This site poses a problem of mixed chemistry. Small nonpolar patches lie among amides and charged side chains, spread over helices, strands and loops, so a binder must cover the greasy parts without stranding the polar ones. The target is an AMP-binding enzyme C-terminal domain-containing protein from Paenibacillaceae, and the binder is a 117-residue nanobody. Every judgment of binding here rests on the interface in a predicted structure, so structures and outcomes alike are computed, not measured.

Target sequence: MGCFDQDGYLYLLDRNKDMIIVNGANVYCSEVEAALSKHPLIVEIAVIGTPLPVEGEEVTAVVVLAPGSKLTIGQLQAFVQDRIAPHKIPTRMEIVESLARTSVGKIDKAAIRRPFWAGRTRMIN

Starting nanobody: QVQLVESGGGLVQAGDSLRLSCAASGRTEDITEMGWFRQAPGKERERVASIYLVIKYTDYADSVKGRFTISRDNAKRTLYLQMNTLKPEDTAVYYCAARENGEPYYWGQGTQVTVSS

In silico complex, binder last:
Amino acid sequence: MGCFDQDGYLYLLDRNKDMIIVNGANVYCSEVEAALSKHPLIVEIAVIGTPLPVEGEEVTAVVVLAPGSKLTIGQLQAFVQDRIAPHKIPTRMEIVESLARTSVGKIDKAAIRRPFWAGRTRMIN
Amino acid sequence: QVQLVESGGGLVQAGDSLRLSCAASGRTEDITEMGWFRQAPGKERERVASIYLVIKYTDYADSVKGRFTISRDNAKRTLYLQMNTLKPEDTAVYYCAARENGEPYYWGQGTQVTVSS
Repeated sequence: MGCFDQDGYLYLLDRNKDMIIVNGANVYCSEVEAALSKHPLIVEIAVIGTPLPVEGEEVTAVVVLAPGSKLTIGQLQAFVQDRIAPHKIPTRMEIVESLARTSVGKIDKAAIRRPFWAGRTRMIN
Repeated sequence: QVQLVESGGGLVQAGDSLRLSCAASGRTEDITEMGWFRQAPGKERERVASIYLVIKYTDYADSVKGRFTISRDNAKRTLYLQMNTLKPEDTAVYYCAARENGEPYYWGQGTQVTVSS
């Protein structure tokens, strides 16, 4: 499902990157999604890696909220901080009206991820 | 707007300690992350340490783990970097940084740290 370069880094295929590397540690997106999906204001969620301003990537929660509701990144973090390890907690949140989906109706993480990685070092697109 | 002012840099000998300070002012209520970065001549700016203000998490570059400690005094709105067992390779301009959710960092002006052998 992925390729290795000569340094041994795993390159994931464009359609399915469900793991984020934070300071050398693996963060599985499904674990973070499961924890955050319990929040009463979150209708849909996709967890992806997005580039940090200088180097590396961070855990980003892309969420659709209940109509008329508000949620800050600090409130999201406070909700989940006792549910998952600190390094897995999203450090970025993006509120969207809907999540991109494939032709078969699954959440399309490649499409969601693409705008964040435009103009950056290529990892999977 | 957020303003960051670093202090505490200087010339020290290898093995010495130094404490950097960063005073934050302005609209700081939405800041979720602060940190220290450094840039040596001819090199790219690199992360040294980060502190997350809601989640109780600090993170360090491998090159400084065990020697440097990031901390914050919430009452004074001041970020610190305690640098112990300094090495010549720690020579750099050190920058305080802060950011809101997903935004580019606010940067301080930088403070020079020079470690002689």

Numbering runs sequentially along each chain and follows no antibody scheme. Mutations are always in the binder.

At the start, the binder's CDR2 lies against target G74, Q77, P86, H87, I89 and T91 and reaches N23. Its CDR3 meets target P53, V54, E58, I73 and M93, while framework residues F37 and W107 also rest on target V54.

## Trial 1: positions 54 and 57

With V to I at position 54 and Y to G at position 57, the predicted grip on the target loosens sharply. Binder V54 normally sits against helical target residues G74 and Q77, and binder Y57 covers target P86 and H87. The variant has no reliable placement. Crowding at the helix or loss of the aromatic ring could be responsible.

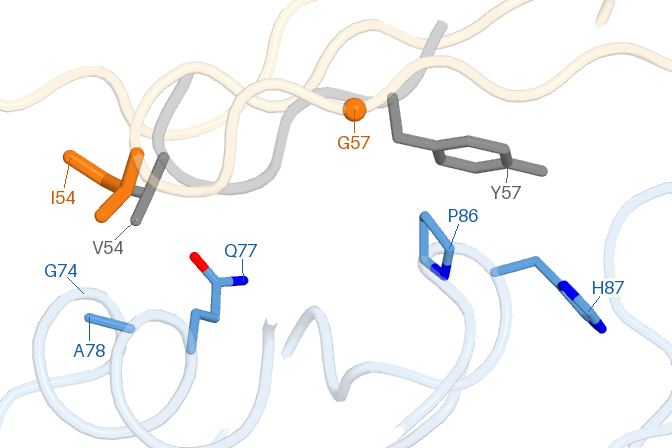
V to I at 54 and Y to G at 57 near target G74, Q77, P86 and H87, with old side chains gray, new ones orange and target residues blue. Here and below, any dashes link polar atoms that lie close in one sampled model; some don't hold up in repeat predictions, and the text doesn't count them.

## Trial 2: positions 57, 101 and 102

Changing Y to F at position 57, N to G at position 101 and G to D at position 102 is likely a major setback. No convincing complex emerges. Phenylalanine keeps the ring, but glycine removes the side chain of binder N101, a residue that contacts target I73 and hydrogen-bonds to the M93 backbone. Aspartate also replaces a flexible glycine beside target R92. Their effects cannot be separated.

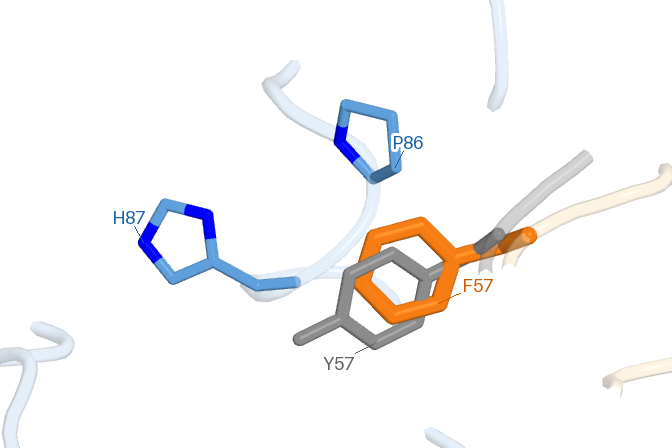
Y to F at 57 beside target P86 and H87, overlaid on the earlier design's pose.

## Trial 3: positions 55 and 57

Together, I to L at position 55 and Y to P at position 57 are predicted to be strongly unfavorable for binding. Binder I55 nestles against target Q77 and I89, and leucine branches differently. Proline both removes the tyrosine ring and constrains the backbone, which may distort CDR2, though the variant's pose is too uncertain to tell.

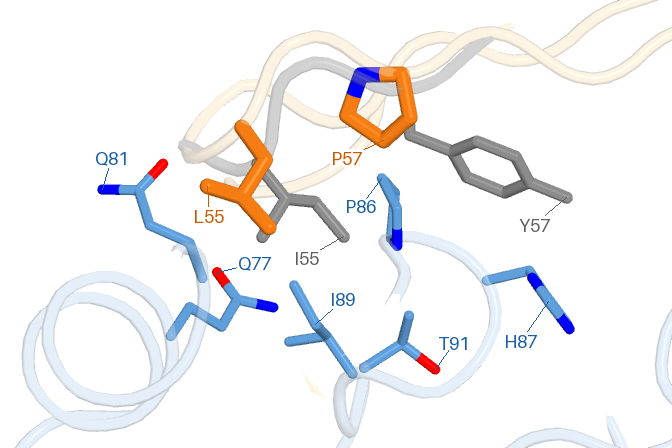
I to L at 55 and Y to P at 57, overlaid on the earlier pose near target Q77, P86, H87 and I89.

## Trial 4: positions 32, 56 and 59

When introduced into this binder, T to G at position 32, K to R at position 56 and D to S at position 59 greatly impair modelled binding. Binder T32 and K56 only graze target I73 and P86, respectively, while binder D59 hydrogen-bonds to target N23. The variant finds no dependable position, and these modest contacts do not explain so large a loss.

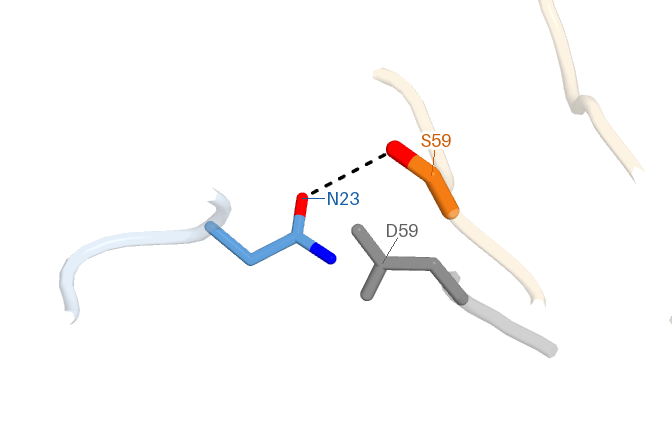
D to S at 59 beside target N23.

## Trial 5: positions 32 and 33

For the binder in complex with the target, T to I at position 32 with E to T at position 33 is an affinity-enhancing change in the prediction. In CDR1, threonine's glancing contact with target I73 becomes real packing by isoleucine, a natural partner for that nonpolar side chain. Position 33 has no steady contact before or after, although removing its charge may contribute. This variant becomes the best design so far.

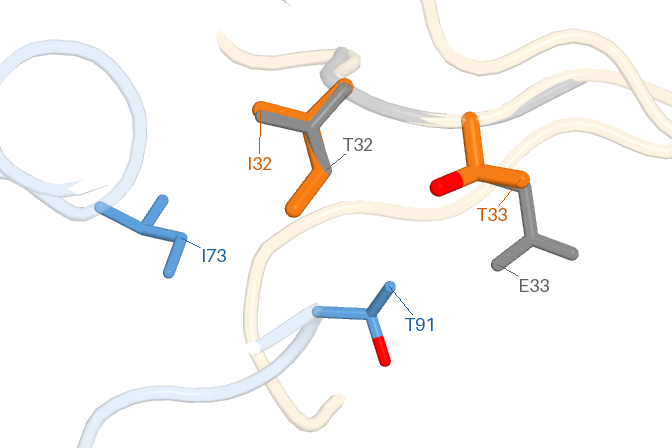
T to I at 32 and E to T at 33 near target I73 and T91.

## Trial 6: positions 99 and 102

The modelled grip loosens greatly with R to L at position 99 and G to D at position 102. Binder R99 lies against target P53 and forms a salt bridge with E58, despite the like charge of target R92 nearby. Leucine cannot make that bridge, a plausible reason why no trustworthy pose appears, but the aspartate may share the blame.

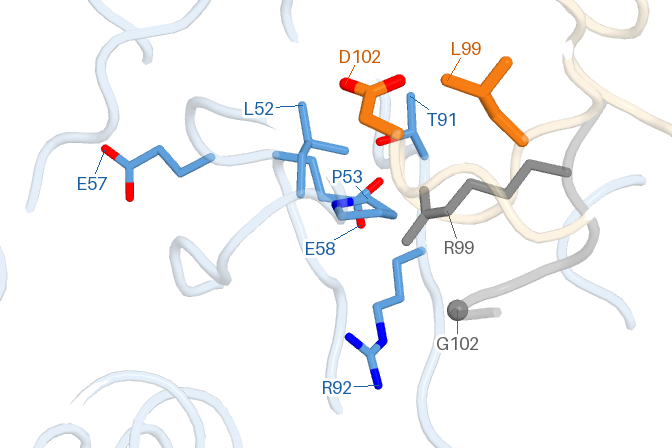
R to L at 99 and G to D at 102, overlaid on the earlier pose near target P53, E58 and R92.

## Trial 7: positions 103 and 104

Changing E to R at position 103 and P to D at position 104 is likely a wash. Both positions merely brush target P53, before and after. This edge of CDR3 seems to tolerate quite different chemistry, and the pair is not carried forward.

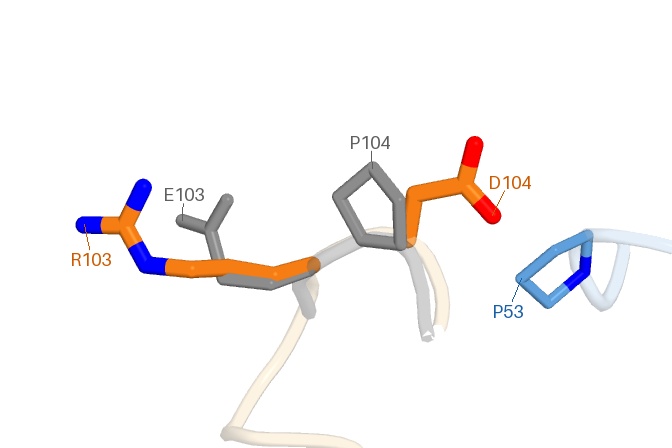
E to R at 103 and P to D at 104 beside target P53.

## Trial 8: positions 54, 55 and 102

The combination of V to S at position 54, I to Y at position 55 and G to D at position 102 is computed to be highly unfavorable for binding. The variant cannot be placed with confidence. Serine offers less nonpolar surface to target G74, and tyrosine may be too bulky where isoleucine fits against target Q77 and I89. The aspartate again complicates the reading.

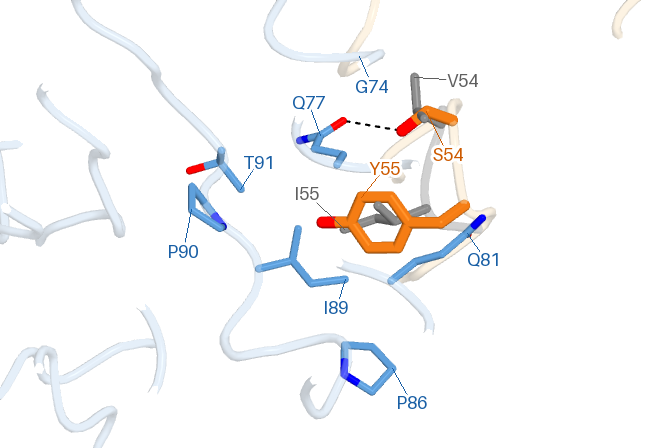
V to S at 54 and I to Y at 55 near target G74, Q77 and I89.

## Trial 9: positions 57 and 104

Introducing Y to V at position 57 and P to V at position 104 severely impairs predicted binding. No credible pose remains. Since the peripheral position 104 accepts aspartate in trial 7, suspicion falls mainly on position 57, where valine lacks the flat ring that covers target P86 and H87.

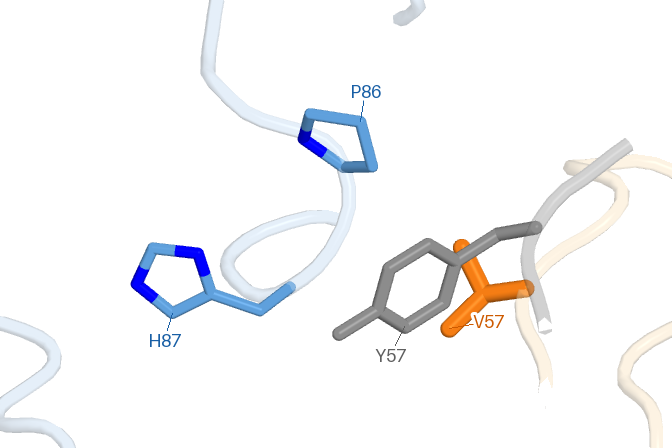
Y to V at 57 beside target P86 and H87.

## Trial 10: positions 55, 101 and 102

In the modelled complex, I to W at position 55, N to Y at position 101 and G to W at position 102 amount to a strongly affinity-reducing change. Large rings replace smaller residues facing target Q77 and I89, I73 and M93, and R92, respectively. Overcrowding is a reasonable guess, but there is no reliable structure to check.

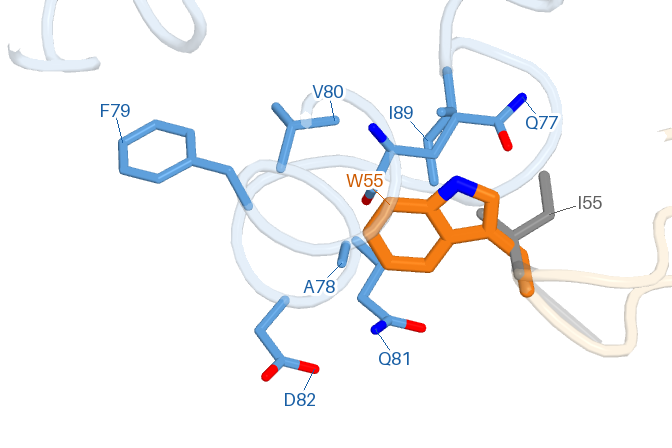
I to W at 55, overlaid on the earlier pose near target Q77, A78, Q81 and I89.

## Trial 11: positions 55 and 57

With I to W at position 55 and Y to S at position 57, the computed grip is far looser. The binder again has no settled placement. Tryptophan may not fit against target Q77 and I89, and serine leaves little to cover target P86 and H87.

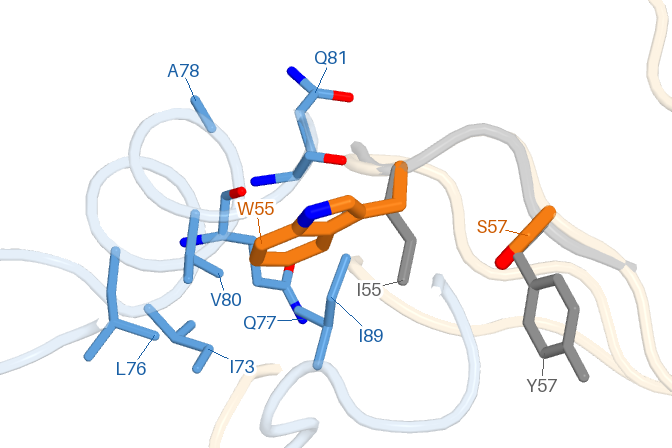
I to W at 55 and Y to S at 57, overlaid on the earlier pose near target Q77, Q81 and I89.

## Trial 12: positions 32 and 103

Changing I to D at position 32 and E to G at position 103 is likely a serious setback. Aspartate still lies against target I73, putting a charge on a nonpolar surface, while position 103 loses its faint contact with target P53.

The interface also shifts. Binder F37 and W107 take over from R99 against target P53, and R99 gains a hydrogen bond to the target T91 backbone. Binder R47 loses its hydrogen bond to target N23, and binder N101 leaves target I73. The mismatch at position 32 is the likelier cause, though glycine may also loosen CDR3.

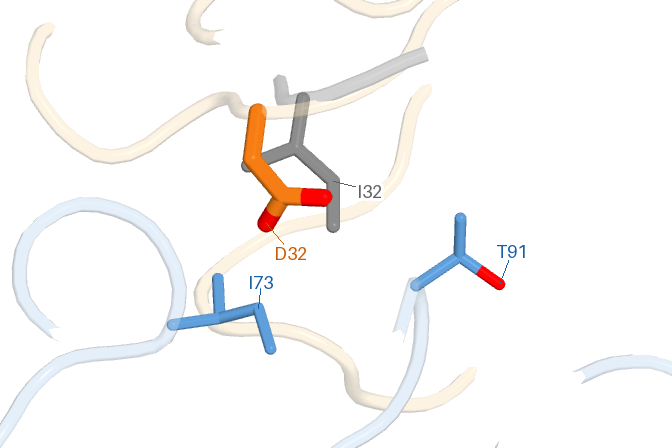
I to D at 32 near target I73 and T91.

## Trial 13: positions 56, 103 and 105

Together, K to G at position 56, E to R at position 103 and Y to R at position 105 are predicted to be favorable for binding. Binder Y105 rests on target P53 and V54. Its replacement lies along target L52, hydrogen-bonds to the P53 backbone and forms a salt bridge with E55. Arginine's long stem and charged tip suit this partly nonpolar, partly acidic loop.

Elsewhere, binder I55 trades target I89 for A78 and Q81, and binder R99 gains target L52. Binder Y57 leaves target H87, and binder D59 stops packing against target N23. Positions 56 and 103 make no steady contact, so R105 is the most plausible contributor, though it is not tested alone. All three mutations enter the best design so far.

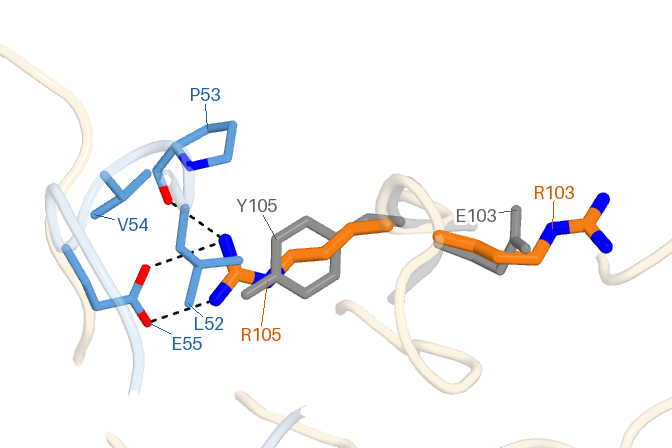
Y to R at 105 and E to R at 103 near target L52, P53, V54 and E55.

## Trial 14: positions 33 and 59

When introduced into this binder, T to I at position 33 and D to N at position 59 improve predicted binding. Isoleucine reaches target T91, with which threonine has no steady contact. Position 59 gives up its hydrogen bond to target N23 and only skims it. The added nonpolar packing may outweigh that loss, and both mutations are kept.

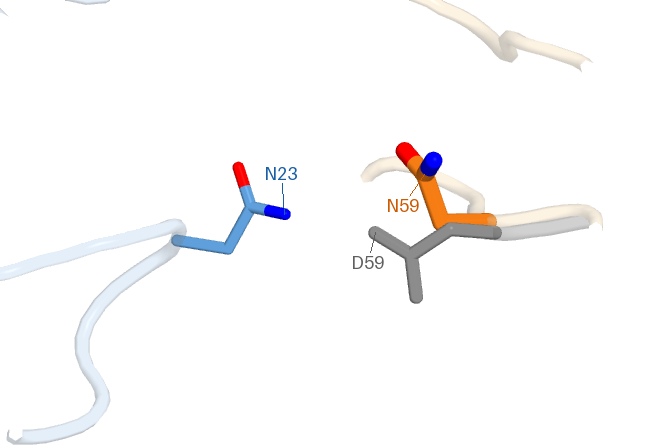
D to N at 59 beside target N23.

## Trial 15: positions 33 and 102

For the complex, I to N at position 33 with G to D at position 102 is predicted to reduce affinity sharply. The pose becomes unreliable. Asparagine puts a polar group where isoleucine meets target T91. Binder G102 lies just beside target R92 and E94, where aspartate might lack room or be repelled by the glutamate.

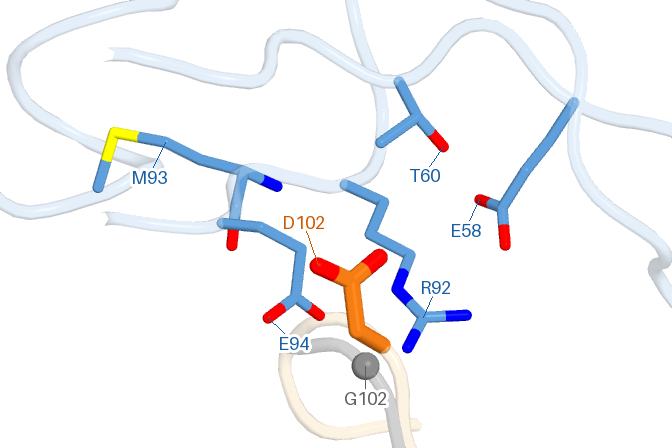
G to D at 102, overlaid on the earlier pose near target E58, R92, M93 and E94.

## Trial 16: positions 52, 54 and 59

The expected grip loosens markedly with Y to H at position 52, V to L at position 54 and N to P at position 59. No convincing placement survives. Histidine offers a smaller ring to target T91, leucine may crowd target G74, and proline near target N23 could strain the binder's backbone.

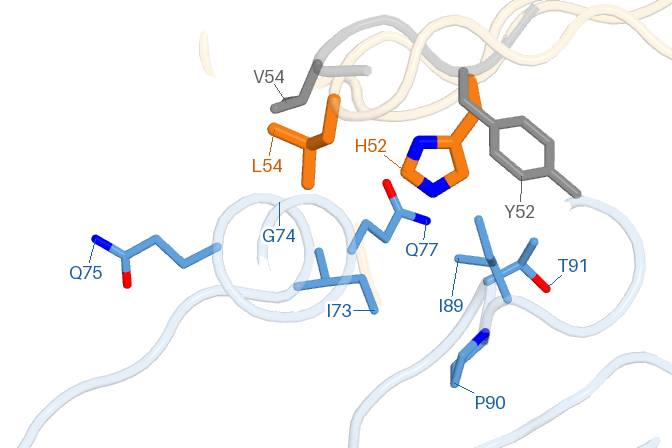
Y to H at 52 and V to L at 54, overlaid on the earlier pose near target G74, Q77 and T91.

## What this target wants

The best design overall comes from trial 14. It carries I32, I33, G56, N59, R103 and R105, has a confidently modelled interface, and is predicted to bind far better than the start.

Final nanobody: QVQLVESGGGLVQAGDSLRLSCAASGRTEDIIIMGWFRQAPGKERERVASIYLVIGYTNYADSVKGRFTISRDNAKRTLYLQMNTLKPEDTAVYYCAARENGRPRYWGQGTQVTVSS

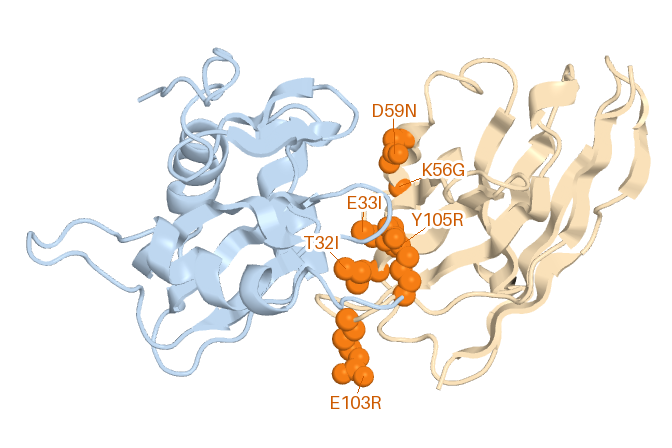
The whole final complex, with the target pale blue, the binder pale orange and side chains that differ from the start as orange spheres.

The predictions favor branched nonpolar side chains at binder positions 32 and 33, against target I73 and T91. In CDR2 they favor keeping Y52 on target T91, compact V54 on target G74, I55 along target Q77, A78 and Q81, and Y57 on target P86.

In CDR3 they favor arginines at 99 and 105, paired with target E58 and E55, and N101 against target I73 and the M93 backbone. The framework contributes too: binder F37 and R45 meet target V54, R47 hydrogen-bonds to target N23, and W107 rests on target N125. Positions 103 and 104 appear to allow some freedom.

The predictions argue against a charge at 32 and against replacing V54, I55, Y57, R99, N101 or G102 in the binder. Every variant that alters one of these fares far worse, including each with aspartate at 102. Because the mutations always come in combination, these are cautions about the positions and do not establish the cost of any single substitution.